Antibody substitutions against a bacterial carrier domain

The antibody covered a mostly helical patch of a bacterial carrier domain-containing protein, where exposed leucine and phenylalanine side chains lay among serines and acidic residues. All structures and binding effects described here came from computational prediction, and none was measured at the bench.

The target sequence: MINAEKIIEIISSTGVVKDMSKFDPKKSFSDNGIDSLDSFTVFLAVEEQLGVKFSDEESVKIKSAAEMVDLLNSR

The starting antibody variable domains: VH: QVQLQESGGDLVKPGGSLRLSCAASGFGFRRALMNWVRQAPGKGLEWLSSIFMFNGDINYADSVKGRFTISRDNAKNSLYLQMNSLRAEDTAVYYCARSDVVVGRVTPIEYWGQGTLVTVSS VL: QSALTQPPSASGSPGQSVTISCTGTSSDVENFDLVSWYQQHPGKAPKLMIYEVTKRPSGVPDRFSGSKSGNTASLTVSGLQAEDEADYFCSSRADKYTAVFGGGTKLTVL

This is the structural model for those sequences.
């Protein structure tokens, strides 16, 4: 089972979010100030650090950290 | 090897429509920012539109907004440009071209097709 | 509309060096770390020669070099050869997603 805190830690490690204290994992990446380029960086970091792969379909569907956790745990 | 091949260029009348295709091959398609760039005869390069293959995010130049539509078909590794309400000034060679997204930025447009000629004339 | 200004032409004799300038507005200064240069022979697609101001892709000879100062990037072609006769375009980013090109410089080898 993937811990939501682990995903948040990975996002923090990318530096795409300036102030993690304001980050809300239930809000979309865009609502957290993470644009398309930065969201790709997040996906790459998660894949690398957890040894997982997201399909093209999954990458389009996942809009938030919470949705990412749910998808990974549904596997 | 990344390879790009445009097709669909033709002679059309003003006010007409045309759909360009770009067949893409190679690897790393997911990180690609695909572009359409045109060059009128004897003129410079004009960026028209892009689509980020990762999530489908689209951008247009003001000159074509509302008339041109970029789209993709990930299953076919294909990119399209639907051109409507064509004008004489749209006469150009149209290039399909690829940039990549890396950490926090877009690389330069490195991979180019050979181009397809669109002529808009009565 | 191009925000990057290039001279319309440049020339040199075989073996000489030629420098082509590309000048942006002051608002483009931060984007000038990402300036690229393209070579285009007639009837051909552009070829990337320089990226990130000074870097050469694999296969581009080191007689092509880039630099910048303030809002001006420069491409220098040293040891001019006949095949260097082409159009040269600079490019940068208008924003993260949008490319912009200079108007181009026709390089003639005399």
């Amino acid at each position: 089972m993937i811990n939501a805190e682990k995903i948040i830690e990975i996002i923090s490690s990318t530096g795409v979010v300036k102030d993690m204290s304001k980050f809300d994992p239930k809000k979309s990446f865009s609502d957290n100030g993470i644009d398309s380029l930065d969201s790709f960086t997040v996906f790459l970091a998660v894949e690398e650090q957890l040894g997982v792969k997201f399909s093209d379909e999954e990458s389009v569907k996942i809009k938030s950290a919470a949705e990412m956790v749910d998808l990974l745990n549904s596997r | 090897q990344v390879q790009l091949q445009e097709s669909g260029g033709d002679l059309v009348k003003p006010g007409g429509s045309l759909r360009l295709s770009c067949a893409a091959s190679g690897f790393g398609f997911r990180r690609a920012l695909m572009n359409w760039v045109r060059q009128a005869p004897g003129k410079g390069l004009e960026w028209l539109s892009s689509i980020f293959m990762f999530n489908g995010d689209i951008n247009y130049a003001d000159s074509v907004k509302g008339r041109f539509t970029i789209s993709r078909d990930n299953a076919k590794n294909s990119l399209y440009l639907q051109m409507n309400s064509l004008r004489a000034e749209d006469t150009a060679v149209y290039y399909c071209a690829r940039s990549d997204v890396v950490v926090g930025r877009v690389t330069p447009i490195e991979y180019w097709g050979q181009g397809t000629l669109v002529t808009v004339s009565s | 509309q191009s925000a990057l200004t290039q001279p319309p032409s440049a020339s040199g004799s075989p073996g000489q060096s030629v420098t082509i300038s590309c000048t942006g507005t002051s608002s483009d200064v931060e984007n000038f770390d990402l300036v690229s240069w393209y070579q285009q022979h007639p009837g051909k697609a552009p070829k990337l020669m320089i990226y990130e101001v000074t870097k050469r892709p694999s296969g581009v000879p080191d007689r092509f070099s880039g630099s910048k100062s303030g809002n001006t990037a420069s491409l220098t072609v040293s040891g001019l050869q006949a095949e260097d006769e082409a159009d040269y375009f600079c490019s940068s980013r208008a924003d993260k997603y949008t490319a912009v090109f200079g108007g181009g410089t026709k390089l003639t080898v005399l």

Residues are numbered sequentially along each chain. At the start, heavy-chain Phe52 and Val101 lay against target Leu37 and Phe40, in the middle of the patch. A script chose the substitutions, always applying them to the best design so far.

The first design changed heavy-chain arginine 30, which formed a salt bridge with target Glu47, to alanine. This was predicted to be strongly deleterious, and the antibody could not be placed reliably on the target. Alanine has neither the reach nor the charge for that bridge, which may have helped fix the antibody's orientation.

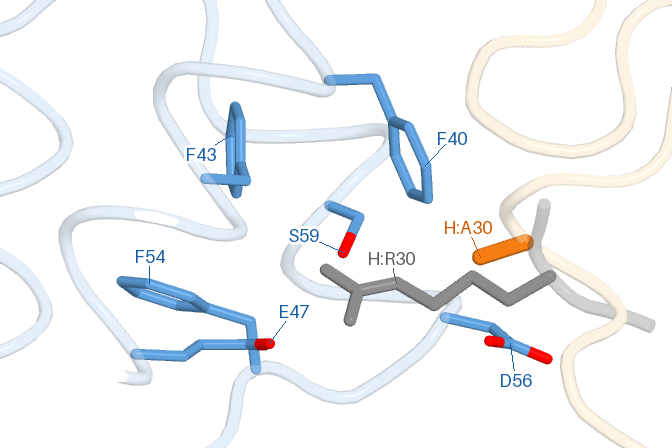
Heavy-chain arginine 30 to alanine, laid onto the earlier pose near target Phe40 and Glu47, with the old side chain gray, the new one orange and target residues blue. The close-ups each come from a single predicted structure, whose polar contacts are dashed; only those that persist from model to model count as bonds in the text.

Next, heavy-chain asparagine 55, hydrogen bonded to target Ser36, became aspartate. The design was superior by the score and was carried forward. Asp55 kept the bond, while heavy-chain Asp57 lost its own bond to Ser36. A charged carboxylate may have made a better acceptor for the serine hydroxyl than the neutral amide.

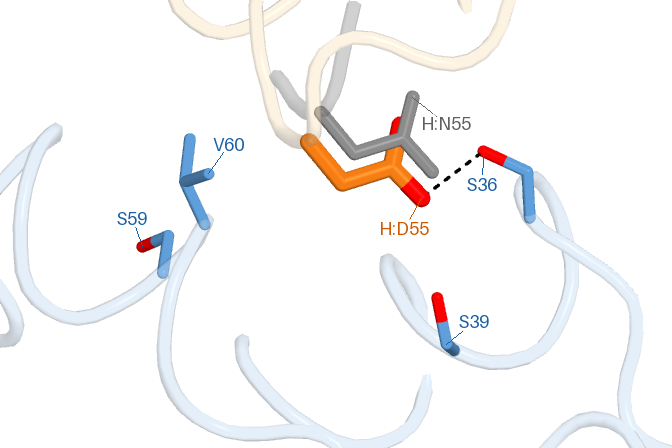
Heavy-chain asparagine 55 to aspartate, with target Ser36 and Ser39.

Heavy-chain arginine 30 to tyrosine was then paired with heavy-chain aspartate 55 to threonine. Arg30 had bridged to target Glu47 and hydrogen bonded to Ser59, though near the like charge of Lys53, and Asp55 had bonded to Ser36. The pair was predicted to be deleterious. The pose shifted, with Tyr30 against target Asp56 and Thr55 touching Ser36, whose hydrogen bond passed to heavy-chain Asp57. Either substitution could have been responsible.

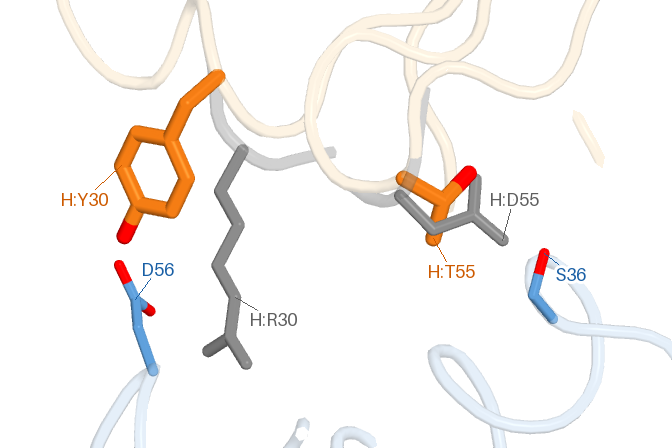
Heavy-chain arginine 30 to tyrosine and aspartate 55 to threonine, with the old binder laid onto the new pose beside target Ser36 and Asp56.

Another design combined heavy-chain phenylalanine 54 to leucine with light-chain lysine 96 to glycine. The phenylalanine had rested against target Ser39, Phe40, Phe43 and Ser59, while the lysine had contacted Leu37 and formed salt bridges with Asp35 and Asp38. By the score, the result was inferior. Leu54 met target Phe40, Asp56 and Val60, and Gly96 only grazed Leu37. Losing the ring and losing the bridges were both plausible costs.

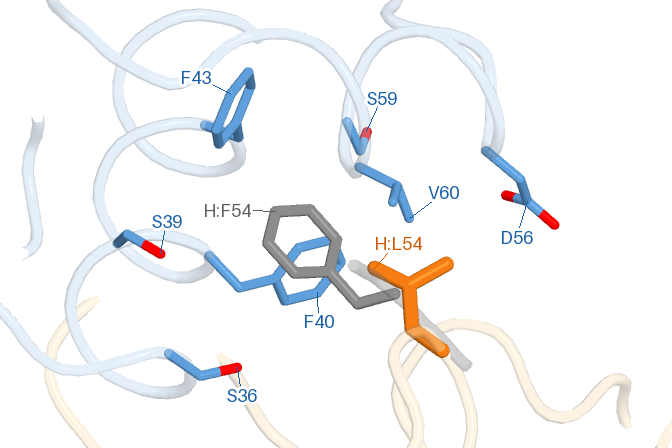
Heavy-chain phenylalanine 54 to leucine, with target Phe40, Phe43, Asp56 and Val60.

Heavy-chain phenylalanine 54 to lysine came with heavy-chain valine 103 to tyrosine. The ring had lain across target Phe40 and Phe43, whereas the valine only brushed Thr41. The predicted effect was severely deleterious, and no dependable binding arrangement emerged. A charge would probably sit poorly against those target rings, although the bulky tyrosine may also have interfered.

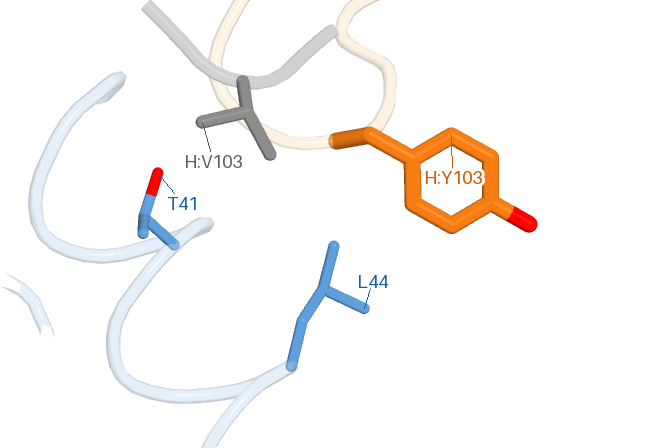
Heavy-chain valine 103 to tyrosine, laid onto the earlier pose near target Thr41 and Leu44.

The following design changed heavy-chain arginine 31 to isoleucine and heavy-chain phenylalanine 54 to asparagine. Both old residues had touched target Phe40. It was far inferior by the score, and the antibody's position became uncertain. Disturbing two neighbors of Phe40 at once may have undermined the center of the interface.

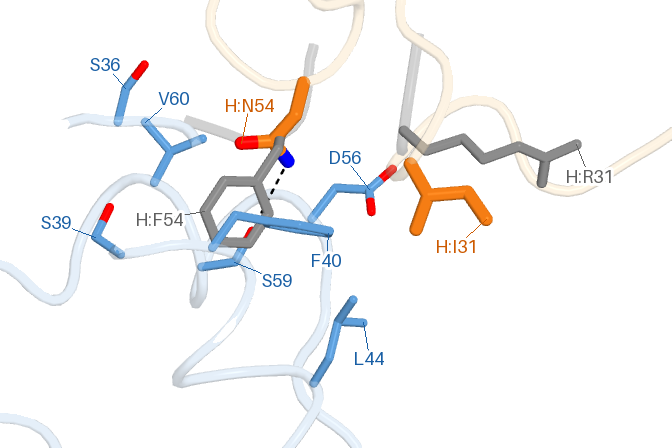
Heavy-chain phenylalanine 54 to asparagine and arginine 31 to isoleucine, with target Ser36, Phe40 and Leu44.

Light-chain tyrosine 97, which contacted target Leu37 and hydrogen bonded to the backbone of Ser36, was changed to phenylalanine. This was predicted to be neutral and was not kept. Phe97 lay against both residues without the bond, suggesting that the hydroxyl added little to what the ring provided.

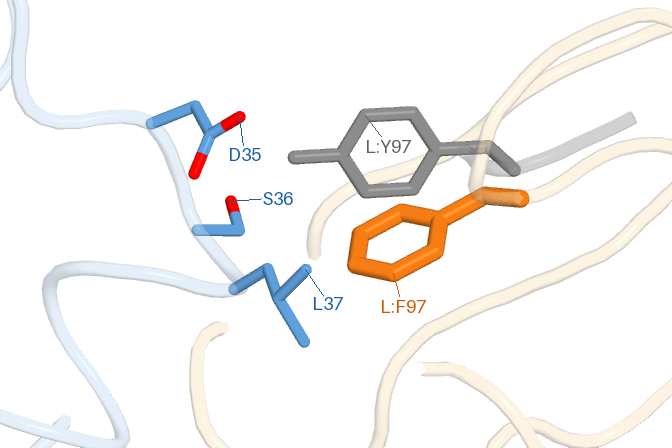
Light-chain tyrosine 97 to phenylalanine, with target Asp35, Ser36 and Leu37.

Heavy-chain phenylalanine 54 to threonine was tried with heavy-chain aspartate 57 to isoleucine, replacing the ring beside target Phe40 and Phe43 and a contact with Ser36. The design scored as greatly inferior. In a shifted pose, Thr54 only skimmed target Asp56 and Val60, and Ile57 had no consistent partner. Threonine was probably too small to replace the ring, but its effect was not isolated.

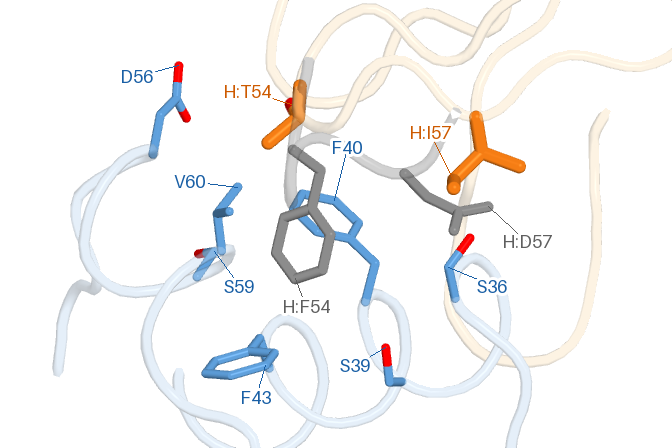
Heavy-chain phenylalanine 54 to threonine and aspartate 57 to isoleucine, with target Ser36, Phe40, Asp56 and Val60.

Heavy-chain arginine 30, the partner of target Glu47 and Ser59, was next changed to asparagine. The prediction was strongly deleterious. Asn30 made only glancing contact with target Phe40 and Asp56. Polarity alone was apparently no substitute for a long, positively charged side chain.

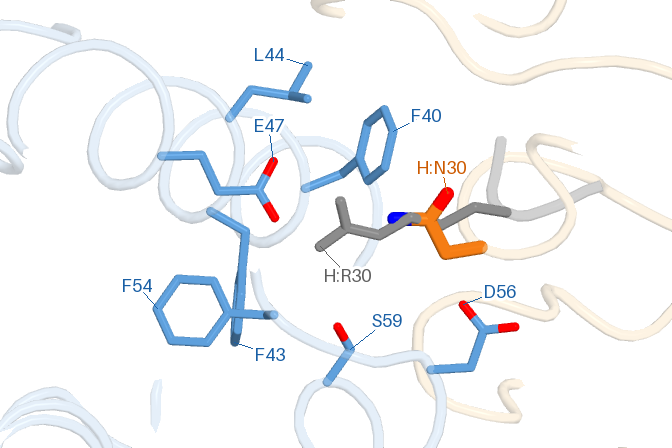
Heavy-chain arginine 30 to asparagine, with target Phe40, Glu47, Asp56 and Ser59.

Heavy-chain phenylalanine 54 to isoleucine put a branched hydrophobic group where the ring had met target Ser39, Phe40, Phe43 and Ser59. It was inferior by the score, even though heavy-chain Arg30 gained a salt bridge with target Asp56. Of those four partners, Ile54 kept only Phe40, and it added Asp56 and Val60. The site seemed to favor a flat aromatic shape over hydrophobicity alone.

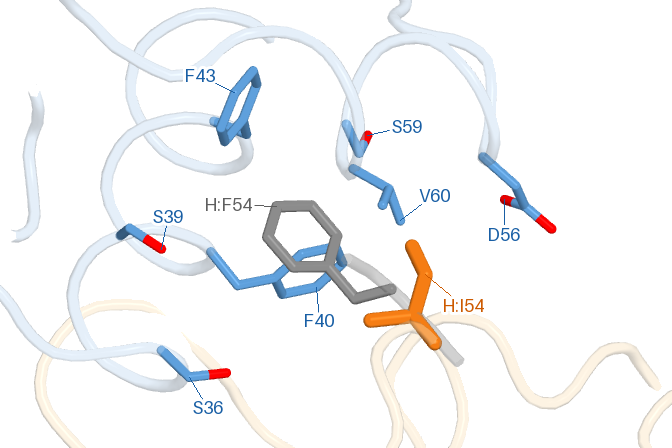
Heavy-chain phenylalanine 54 to isoleucine, with target Phe40, Phe43, Asp56 and Val60.

Heavy-chain arginine 30 to phenylalanine offered a ring in place of the side chain linked to target Glu47 and Ser59. This was predicted to be deleterious. Phe30 leaned against target Asp56 and made neither polar link. Its bulk may explain why it fared less badly than alanine or asparagine.

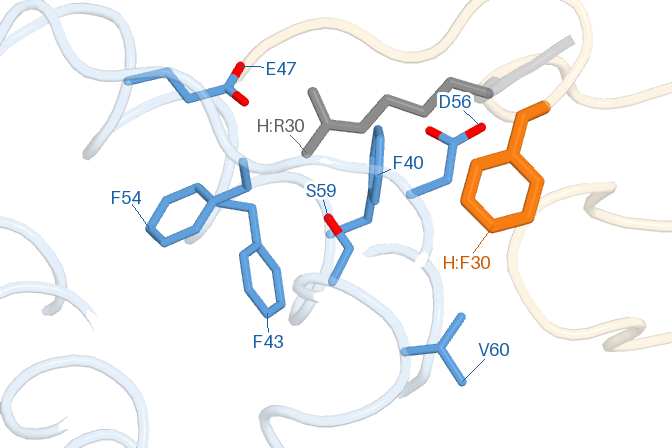
Heavy-chain arginine 30 to phenylalanine, with target Glu47, Asp56 and Ser59.

Light-chain lysine 96, which bridged to target Asp35 and Asp38 and touched Leu37, became arginine. The substitution was predicted to be beneficial and joined Asp55 in the best design so far. Arg96 kept the same partners, so the contacts alone did not explain the gain. Its broad guanidinium group may have spanned the two carboxylates more comfortably.

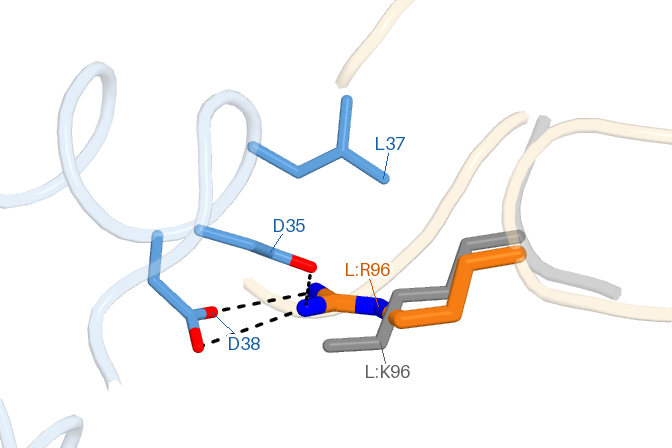
Light-chain lysine 96 to arginine, with target Asp35, Leu37 and Asp38.

Heavy-chain phenylalanine 54, then touching target Phe40, Phe43 and Ser59, was changed to asparagine on its own. The score rated this far inferior. The pose moved, and Asn54 hydrogen bonded to target Ser36 while heavy-chain Asp55 lost that bond. A small amide apparently could not make up for the aromatic packing.

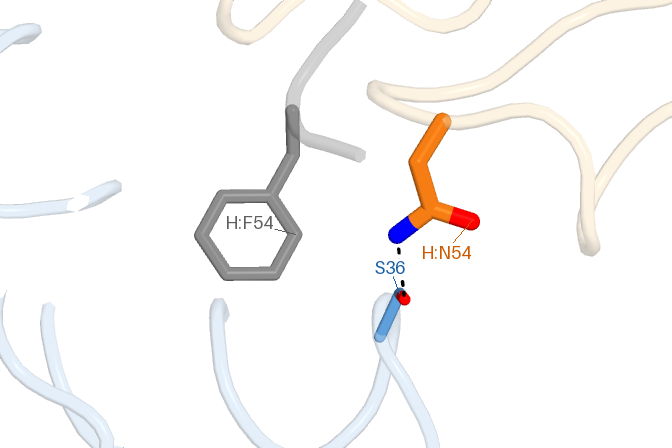
Heavy-chain phenylalanine 54 to asparagine, with the old binder laid onto the new pose beside target Ser36.

Heavy-chain valine 103 to lysine was combined with light-chain tyrosine 97 to phenylalanine. The valine had brushed target Thr41, and the tyrosine now hydrogen bonded to Asp35 while touching Leu37. Together they were superior by the score, and both were carried forward. Phe97 rested against target Ser36 and Leu37, but Lys103 had no persistent contact, leaving the gain unexplained. Longer-range attraction to the acidic target was possible, yet Phe97 had been tested alone only before Arg96 arrived, so neither could take the credit.

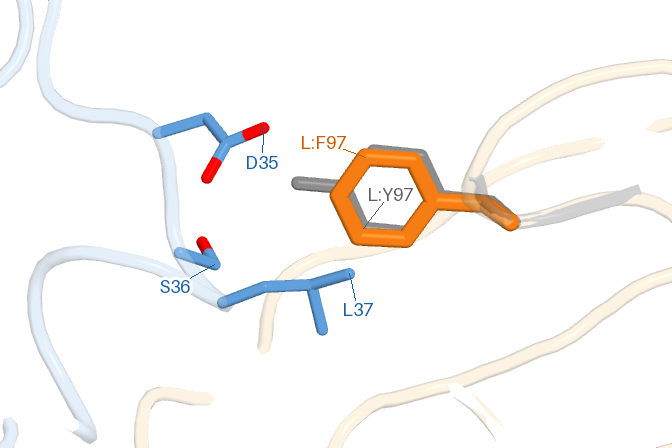
Light-chain tyrosine 97 to phenylalanine, with target Asp35, Ser36 and Leu37.

Heavy-chain phenylalanine 54, lying against target Ser39, Phe40, Phe43 and Ser59, was changed to leucine alone. The effect was predicted to be strongly deleterious. Leu54 retained all those partners except Ser39, and heavy-chain Phe52 lost contact with target Leu37. Touching much the same residues probably did not reproduce the fit of a ring.

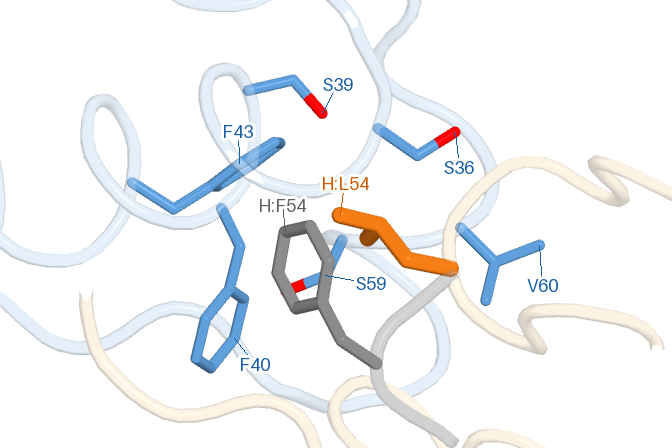
Heavy-chain phenylalanine 54 to leucine, with target Ser39, Phe40, Phe43 and Ser59.

The best design overall carried heavy-chain Asp55 and Lys103 with light-chain Arg96 and Phe97. It was far superior to the start by the score, with a confidently predicted interface.

Its sequences: VH: QVQLQESGGDLVKPGGSLRLSCAASGFGFRRALMNWVRQAPGKGLEWLSSIFMFDGDINYADSVKGRFTISRDNAKNSLYLQMNSLRAEDTAVYYCARSDVVKGRVTPIEYWGQGTLVTVSS VL: QSALTQPPSASGSPGQSVTISCTGTSSDVENFDLVSWYQQHPGKAPKLMIYEVTKRPSGVPDRFSGSKSGNTASLTVSGLQAEDEADYFCSSRADRFTAVFGGGTKLTVL

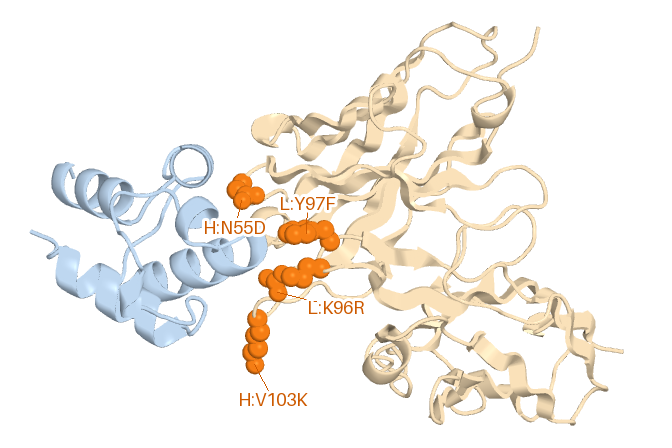
The final complex, with the target pale blue, the binder pale orange and the substituted side chains as orange spheres.

The predictions favored a hydrophobic center held between charged edges. Target Leu37 and Phe40 were covered by heavy-chain Phe52 and Val101, with Val106 also on Leu37, though these positions were never varied. Heavy-chain 54 did best as phenylalanine against target Phe40 and Phe43, and light-chain 97 accepted either tyrosine or phenylalanine beside Leu37.

Around that center, the models preferred arginine at heavy-chain 30 for target Glu47, arginine at light-chain 96 for Asp35 and Asp38, and aspartate at heavy-chain 55 for Ser36. Lysine at heavy-chain 103 had a less certain role. The predictions argued most clearly against uncharged replacements at heavy-chain 30 and against aliphatic or small polar side chains at heavy-chain 54.